# Side-chain changes in a minibinder against protein yippee-like At4g27745

The target was protein yippee-like At4g27745 from Andrographis paniculata.

Target sequence: MDDMAEVSAALPKTRIYSCCNCKNLIAFHNQIIPGDFQGRHGSAFLFSHAMNIRLGRSRHRKLTTGEYILADIYCEDCNSLLGWKFLLAEDDSEKYKEGNFLLDTSKVAEVEDED

Starting binder: SEEEELEELEALIEEAEEKAAKGLKKEELEKHKKFLKRQRKVLEKLRAELKEYKAEGKTEKAEEARRNLRQAMKILKKILKEIIKEIEKELEEQ

Structure prediction before any mutation:
């Protein structure tokens, strides 16, 4: 009889995204801002927070949704280019992106805790 | 408890560091040491964020921070156990 067993059947899975190259933890799934986003290499997720990253120089970019000031996101350990951070969005309808991290789905991998 | 998980995780980090120092090639040793140092910083940052949100009375952000800390600890424990197994195999092959 398993008298002191913990019941974990209802526990949510742990979902974290890690750098595809070096496995550093980059972002939590529960910090995804919903939306259909495009990055440098195709589909991307927008996150409200990222860790273990370094930002590059800011630069002006014209995207299909408007004009922005962006900074590239690099993995702090392996320097892999992961995406960009929105520093400023000129269009009022896009201002919700400011301060948030766009990570290419080809550059980060989901790690699930299957327990 | 979270405190017990943190103690276990720190013990795993120390075990990995000790085993790696015993016999890995210098490049492999430095790679593991860099990764382990990074993981300590991640945990420290997550704990600090939780403490700050609690002190500021931001209950919803504190709950999210606690959940993120717990998630990170669970994932890192899994990764560290695999790294320790890897190091043990490398040491045996010498």
């Amino acid at each position: 009889m398993d008298d002191m067993a913990e019941v974990s059947a209802a526990l949510p899975k742990t979902r974290i995204y890690s750098c595809c190259n070096c496995k550093n933890l980059i972002a939590f799934h529960n910090q995804i801002i919903p939306g259909d986003f495009q990055g440098r290499h195709g589909s991307a997720f927008l996150f409200s927070h990222a860790m273990n990253i370094r930002l590059g120089r800011s630069r002006h970019r014209k995207l299909t949704t408007g004009e922005y000031i962006l900074a590239d996101i690099y993995c702090e350990d392996c320097n892999s280019l992961l995406g960009w951070k929105f520093l400023l969005a000129e269009d009022d309808s896009e201002k919700y992106k400011e301060g948030n991290f766009l990570l290419d789905t080809s550059k980060v991998a989901e790690v699930e805790d299957e327990d | 408890s979270e405190e017990e998980e943190l103690e276990e995780l720190e013990a795993l980090i120390e075990e990995a560091e000790e085993k790696a120092a015993k016999g890995l090639k210098k490049e492999e040793l430095e790679k593991h040491k860099k990764f382990l140092k990074r993981q300590r910083k991640v945990l420290e940052k997550l704990r600090a964020e939780l403490k700050e949100y609690k002190a500021e009375g931001k209950t919803e952000k504190a709950e999210e921070a606690r959940r993120n800390l717990r998630q990170a600890m669970k994932i890192l424990k899994k990764i560290l156990k695999e790294i320790i197994k890897e190091i043990e195999k490398e040491l045996e092959e010498q």

All structures and outcomes here were predicted by a model, and none was tested experimentally.

## Step 1: K34R

K34, on binder helix 2, became arginine. The starting design had no reliable docking position, so the lysine had no assignable partners. Binding probably persisted about unchanged, and the starting design remained the parent, the best design so far. Trading one positive side chain for another left the placement just as uncertain.

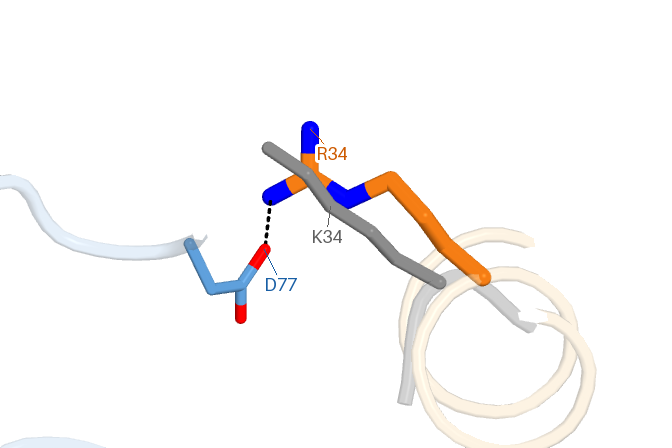
K34R near target D77, with the old side chain gray, the new one orange and the target blue. Each close-up shows one of several predicted models, with close polar atoms joined by dashes; only those that persist from model to model count as bonds in the text.

## Step 2: K45A, L46M, E64R and L76I

This step combined K45A and L46M on helix 2 with E64R and L76I on helix 3, all at positions without known partners. Predicted affinity was lower than the parent's, and the set was dropped. With neither design docked convincingly, no contact explained the loss.

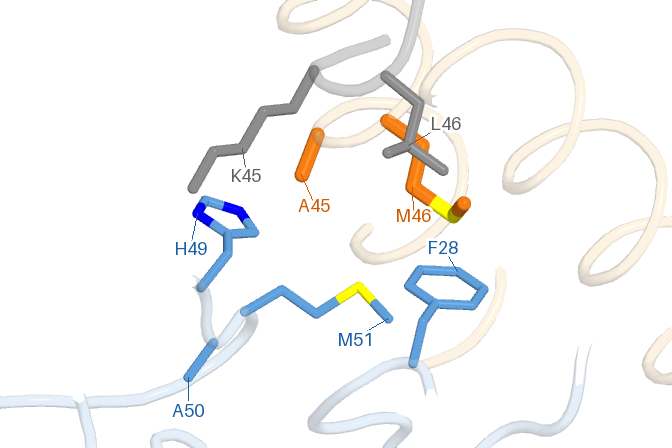
L46M and K45A with target F28, H49, A50 and M51.

## Step 3: N68I

On helix 3, polar N68, whose contacts were undefined, became hydrophobic isoleucine. The modelled association was weaker than the parent's, so asparagine stayed. The variant's placement was too uncertain to suggest why.

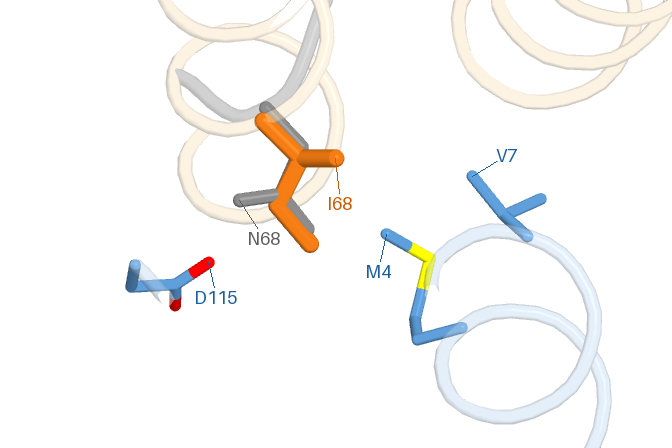
N68I with target M4, V7 and D115, the old binder overlaid on the new pose.

## Step 4: Q71A

Q71 on helix 3, also without assignable contacts, was shortened to alanine. In silico, affinity improved, and this variant became the parent. The binder now took a definite position, with A71 against target T14 and the strand residue I16. A methyl group probably let the helix approach that surface more comfortably than a long, polar glutamine did.

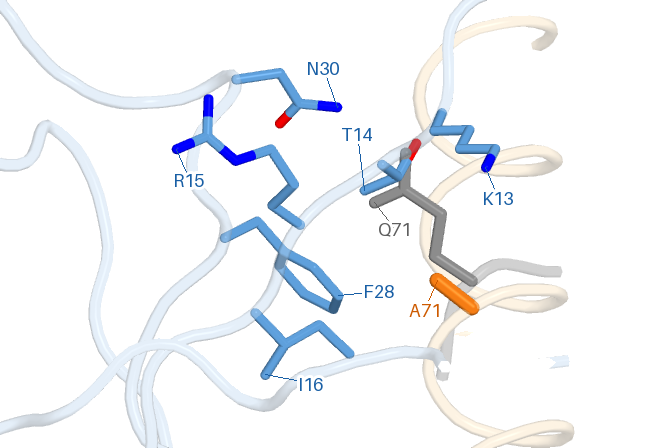
Q71A with target K13 through I16, F28 and N30.

## Step 5: R38K

Lysine replaced R38 on helix 2, which lay against the target's acidic loop residues E76 and D77 and formed a salt bridge with D77. The variant was predicted to bind far more loosely and was discarded. It no longer docked reliably despite keeping the charge, suggesting that this site needed arginine's reach or its flat guanidinium group, which can donate several hydrogen bonds.

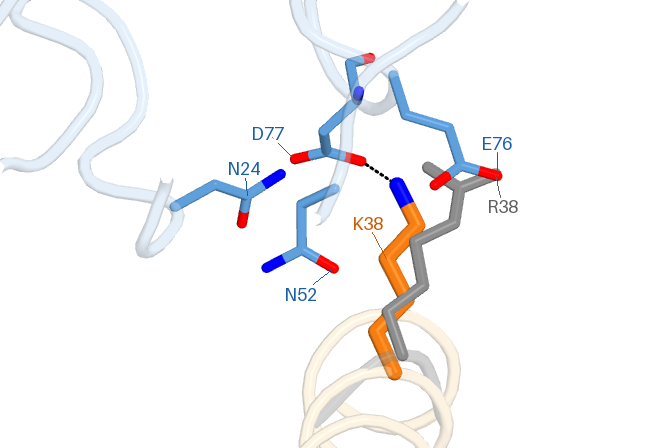
R38K with target N24, N52, E76 and D77.

## Step 6: K33M, V42T, E44K and E56M

All four changes fell on helix 2. V42 grazed target M51 and N52, while binder K33, E44 and E56 had no lasting partners. The complex was computed to hold together more tightly, and the whole set was carried forward.

T42 hydrogen-bonded to target N52, while the other new residues stayed out of steady contact. Binder K34 also settled against target D77 and bonded to its backbone. Threonine adds a hydroxyl to a valine-like shape, which plausibly suited the asparagine, but no change was tested alone.

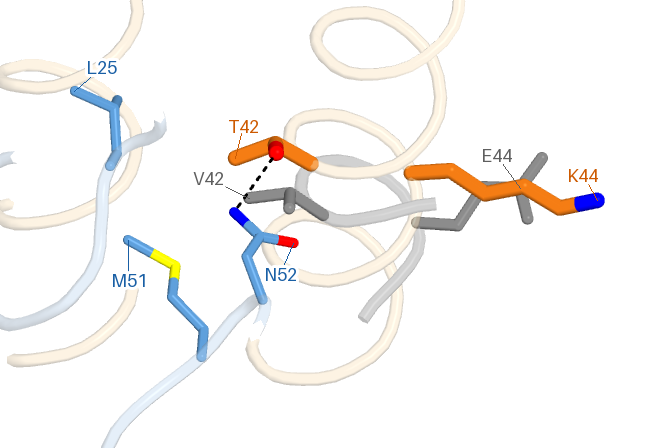
V42T and E44K with target L25, M51 and N52.

## Step 7: N68T

Threonine replaced N68, which now rested on the target strand residue F28 and hydrogen-bonded to target N30. Predicted binding deteriorated sharply, and the parent was kept. The variant lost its defined placement, perhaps because threonine's shorter side chain could not reach N30 as the amide had.

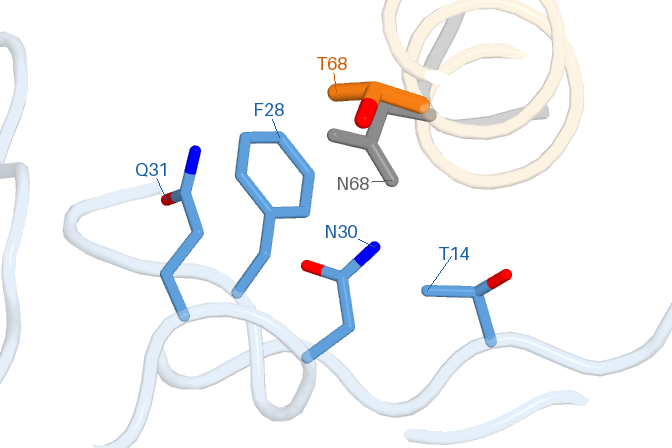
N68T with target T14, F28, N30 and Q31.

## Step 8: N68I

Isoleucine was tried again, this time replacing an N68 with defined contacts to target F28 and N30. Computed affinity was far lower, and the change was rejected. Docking again became unreliable. Isoleucine's side chain cannot hydrogen-bond and, like threonine's, branches close to the backbone, so asparagine's shape and polarity may both have mattered.

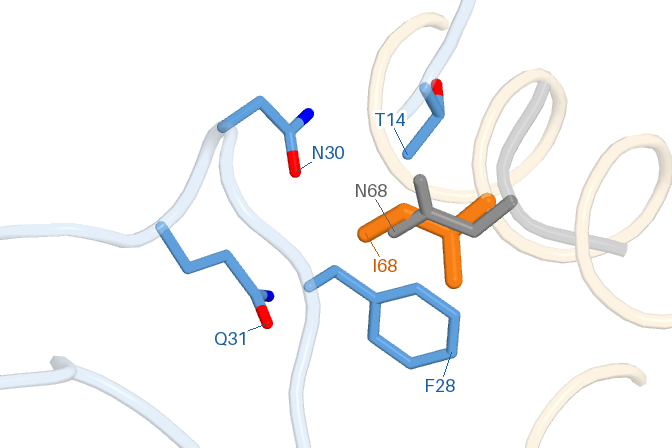
N68I with target T14, F28, N30 and Q31.

## Step 9: K45L and I75L

Leucine replaced both K45 on helix 2 and I75 on helix 3. K45 had a hydrogen bond to target N52 and a salt bridge to E76, while I75 sat against target I16 and V111. The modelled association was stronger, making this the new parent.

L75 kept the same partners, and L45 only brushed target N52. Losing polar contacts did not explain a gain, and this step alone could not separate the two changes.

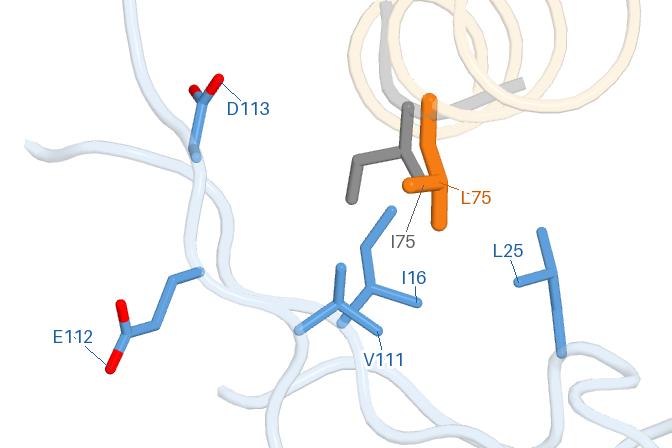
I75L with target I16, L25 and V111 through D113.

## Step 10: F35E

F35 on helix 2, in glancing contact with target C22, became glutamate. In silico, affinity was about on par with the parent's, so phenylalanine stayed. E35 found no stable partner, while binder L45 and L46 gained contact with target M51. The aromatic ring apparently contributed little, or the extra packing offset its loss.

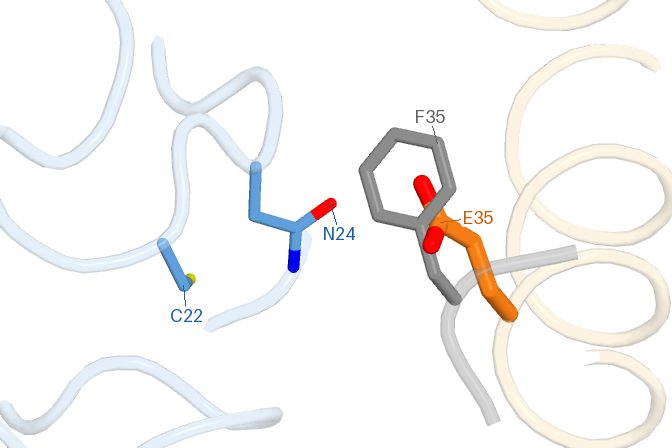
F35E with target C22 and N24.

## Step 11: L75I

L75, lying against target I16 and V111, reverted to isoleucine. The binder was expected to hold the target more tightly, and the reversion was kept. I75 touched both residues plus target D113, and binder E64 gained a hydrogen bond to target Q31.

Branching nearer the backbone may have fitted this hydrophobic patch better. The new parent differed from that of step 6 only by K45L, which pointed to that change as the useful half of step 9.

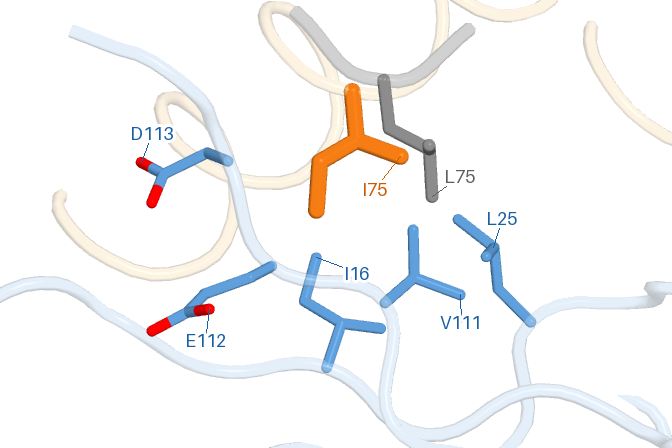
L75I with target I16, L25 and V111 through D113.

## Step 12: L45V

L45 on helix 2, which in this parent leaned on target M51, was shortened to valine. The predicted complex was less tight, and leucine was retained. V45 made no lasting contact, probably because it lacked the reach to meet the methionine. Valine also favors helices less than leucine does.

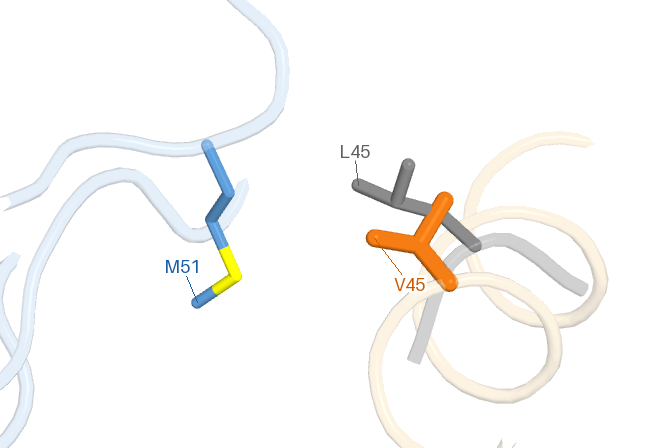
L45V with target M51.

## Step 13: K34D, R67Q, K74R and I75Y

K34D on helix 2 removed the lysine that held target D77. Among the helix 3 residues replaced, R67 skimmed target T14, K74 engaged the target's acidic D113 to D115 tail, and I75 touched target I16, V111 and D113. Binding probably stayed about the same, and the parent stood.

D34 lost contact, Q67 met target L11, and R74 formed a salt bridge with target D113 but approached the target's positive K13. Y75 kept target I16 and V111 and added hydrogen bonds to S18 and the K23 backbone. Elsewhere, packing on target M51 increased, while binder R38, E64 and L76 let go of target N24, Q31 and L25, respectively. Gains and losses may have cancelled.

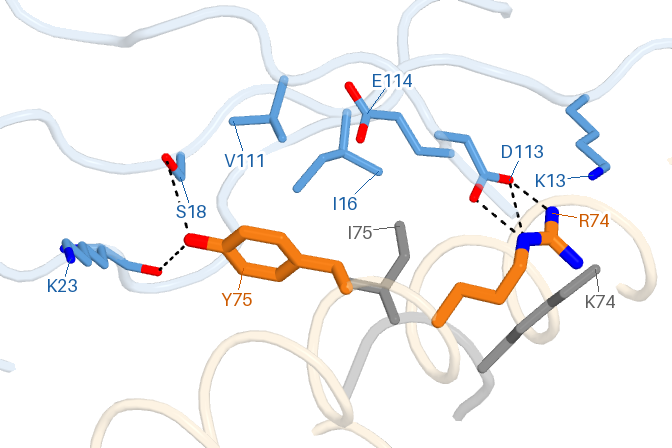
I75Y and K74R with target residues including K13, I16, S18, K23, V111 and D113.

## Step 14: I75T

Smaller, polar threonine replaced I75 beside target I16, V111 and D113. Predicted affinity was similar, and the change was not adopted. Of those partners, T75 kept only V111. Binder F35 picked up target K23, but R38, K41 and E64 lost their links to target N24, E76 and Q31, respectively. The site apparently did not require isoleucine's full bulk.

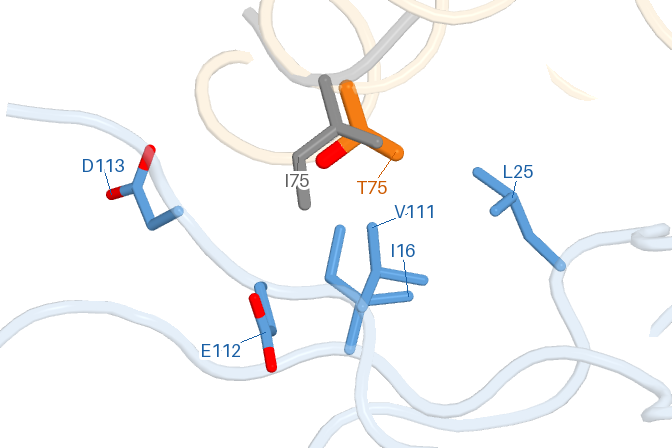
I75T with target I16, L25 and V111 through D113.

## Step 15: I75V

The same I75, against target I16, V111 and D113, was trimmed by one carbon to valine. The modelled interaction was stronger, and this variant became the parent.

V75 held target I16 and V111 without touching D113, and binder K41 lost its salt bridge to target E76. The contacts alone did not explain the gain. Valine may have combined threonine's compact shape with a nonpolar surface better suited to the patch.

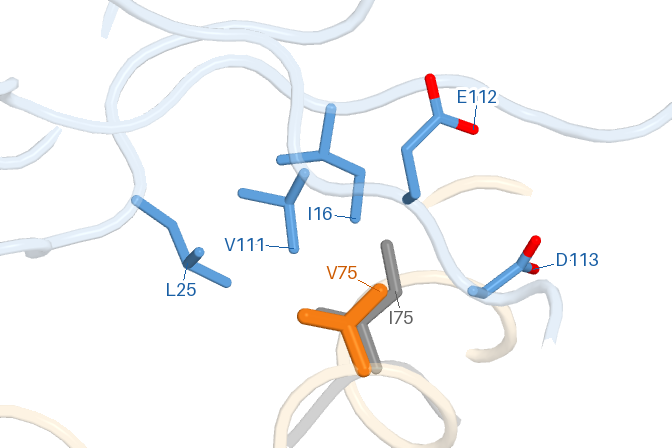
I75V with target I16, L25 and V111 through D113.

## Step 16: F35M, R67Q, A72Q and V75S

Three of the replaced residues made only light contact: F35 on helix 2 with the target's C22 to N24 loop, and on helix 3, R67 with target T14 and A72 with target I16, L25 and F28. V75 rested on target I16 and V111. In silico, affinity declined steeply, and the set was discarded.

No dependable docking remained. Placing polar glutamine and serine against hydrophobic residues was a plausible cause, though no single change could be blamed.

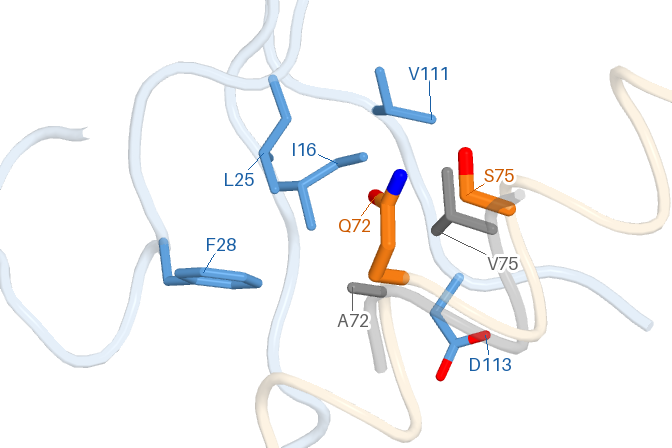
V75S and A72Q with target I16, L25, F28, V111 and D113.

## Step 17: T42G and E49R

On helix 2, glycine replaced T42, which touched target M51 and hydrogen-bonded to N52, and arginine replaced E49, which hydrogen-bonded to target H49. The variant was predicted to bind much more loosely, so neither change was kept.

G42 hardly reached target N52, while R49 lay along target H49 and bonded to the A50 backbone. Binder K41 regained its bridge to target E76, but R38 lost its bond to target N52 and V75 left target I16. Glycine's missing side chain and flexibility may have hurt, as may the charge reversal at position 49.

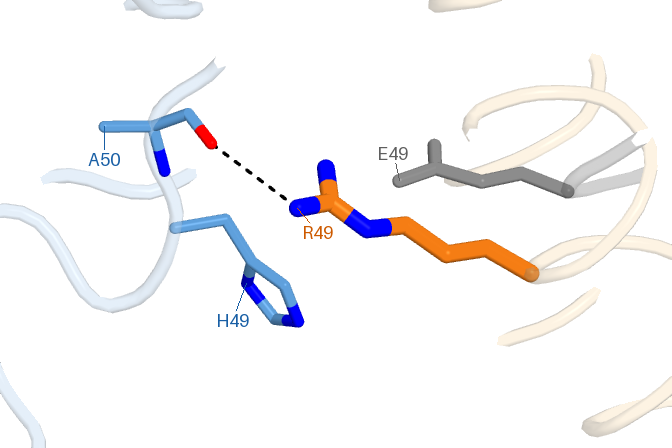
E49R with target H49 and A50.

## Step 18: A71R

A71 on helix 3, tucked against target T14, became arginine. The computed complex was less tight than the parent's, and alanine stayed.

R71 touched target T14 and I16, bonded to the T14 and V111 backbones, and formed a salt bridge with D113. However, it also sat near the target's positive K13, and binder R38 lost its bond to target N52 while V75 slipped off target I16. As with the original glutamine, a long side chain here probably interfered with the seating of the helices.

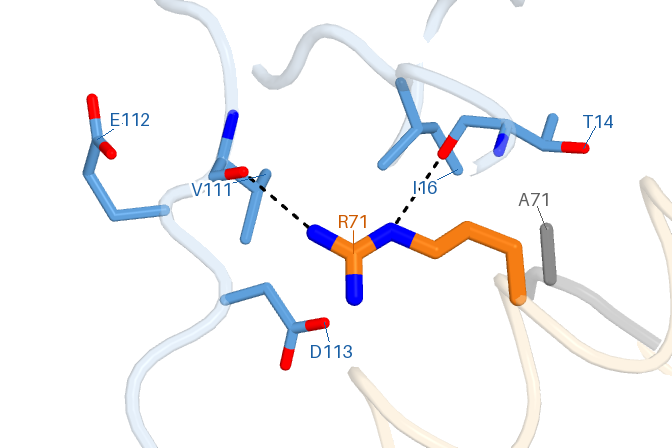
A71R with target T14, I16 and V111 through D113.

## Step 19: L45T and A72I

Threonine replaced L45 on helix 2, which had no persistent contact in this parent, and isoleucine replaced A72 on helix 3, which lightly met target I16, L25 and F28. Predicted binding deteriorated greatly, and the pair was rejected.

T45 had no steady partner, while I72 pressed on all three hydrophobic residues and binder R67 reached target L11. Binder R38 and Q39 lost hydrogen bonds to target N52 and N24, and L76 left target L25. The larger residue at 72 may have wedged the surfaces apart, although L45T could also have contributed, given the result with valine there.

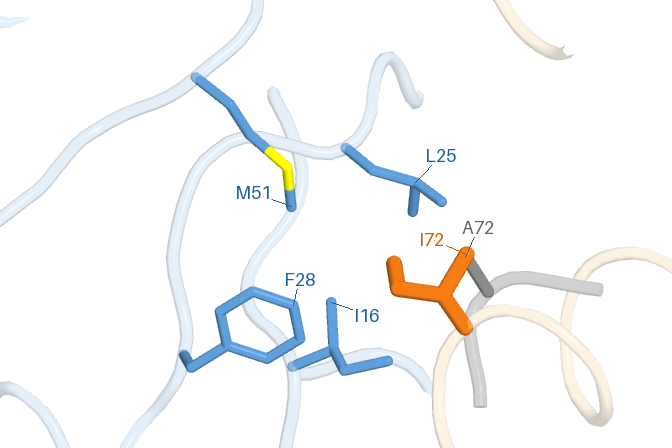
A72I with target I16, L25, F28 and M51.

## What the predictions favored

The best design came from step 15 and carried K33M, V42T, E44K, K45L, E56M, Q71A and I75V. It was predicted to bind far better than the start, with a confidently modelled interface.

Final binder: SEEEELEELEALIEEAEEKAAKGLKKEELEKHMKFLKRQRKTLKLLRAELKEYKAMGKTEKAEEARRNLRAAMKVLKKILKEIIKEIEKELEEQ

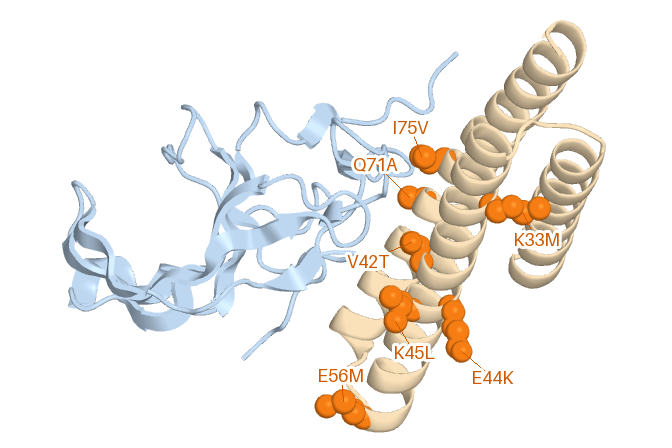
The final complex, with the target pale blue, the binder pale orange and side chains that differ from the start as orange spheres.

On helix 2, the predictions favored mostly polar contacts with the target's loops. Arginine at 38 bridged target E76 and D77, supported by binder K34, and threonine at 42 bonded to target N52, though its benefit was never isolated. Binder Q39, L46 and E49 met target N24, F28 and H49, respectively. Leucine was preferred at 45 despite its inconsistent contacts.

On helix 3, they favored asparagine at 68 for target F28 and N30, and small nonpolar residues facing the surface around target I16: alanine at 71, valine at 75 and, less certainly, alanine at 72. Binder E64 engaged target N30 and Q31, K74 paired with target D113, and L76 covered target L25.

The predictions argued against lysine at 38, threonine or isoleucine at 68, valine at 45, and bulk at 71 or probably 72. Larger residues at those last two positions made more local contacts, but in designs that lost contacts elsewhere and were expected to bind more weakly.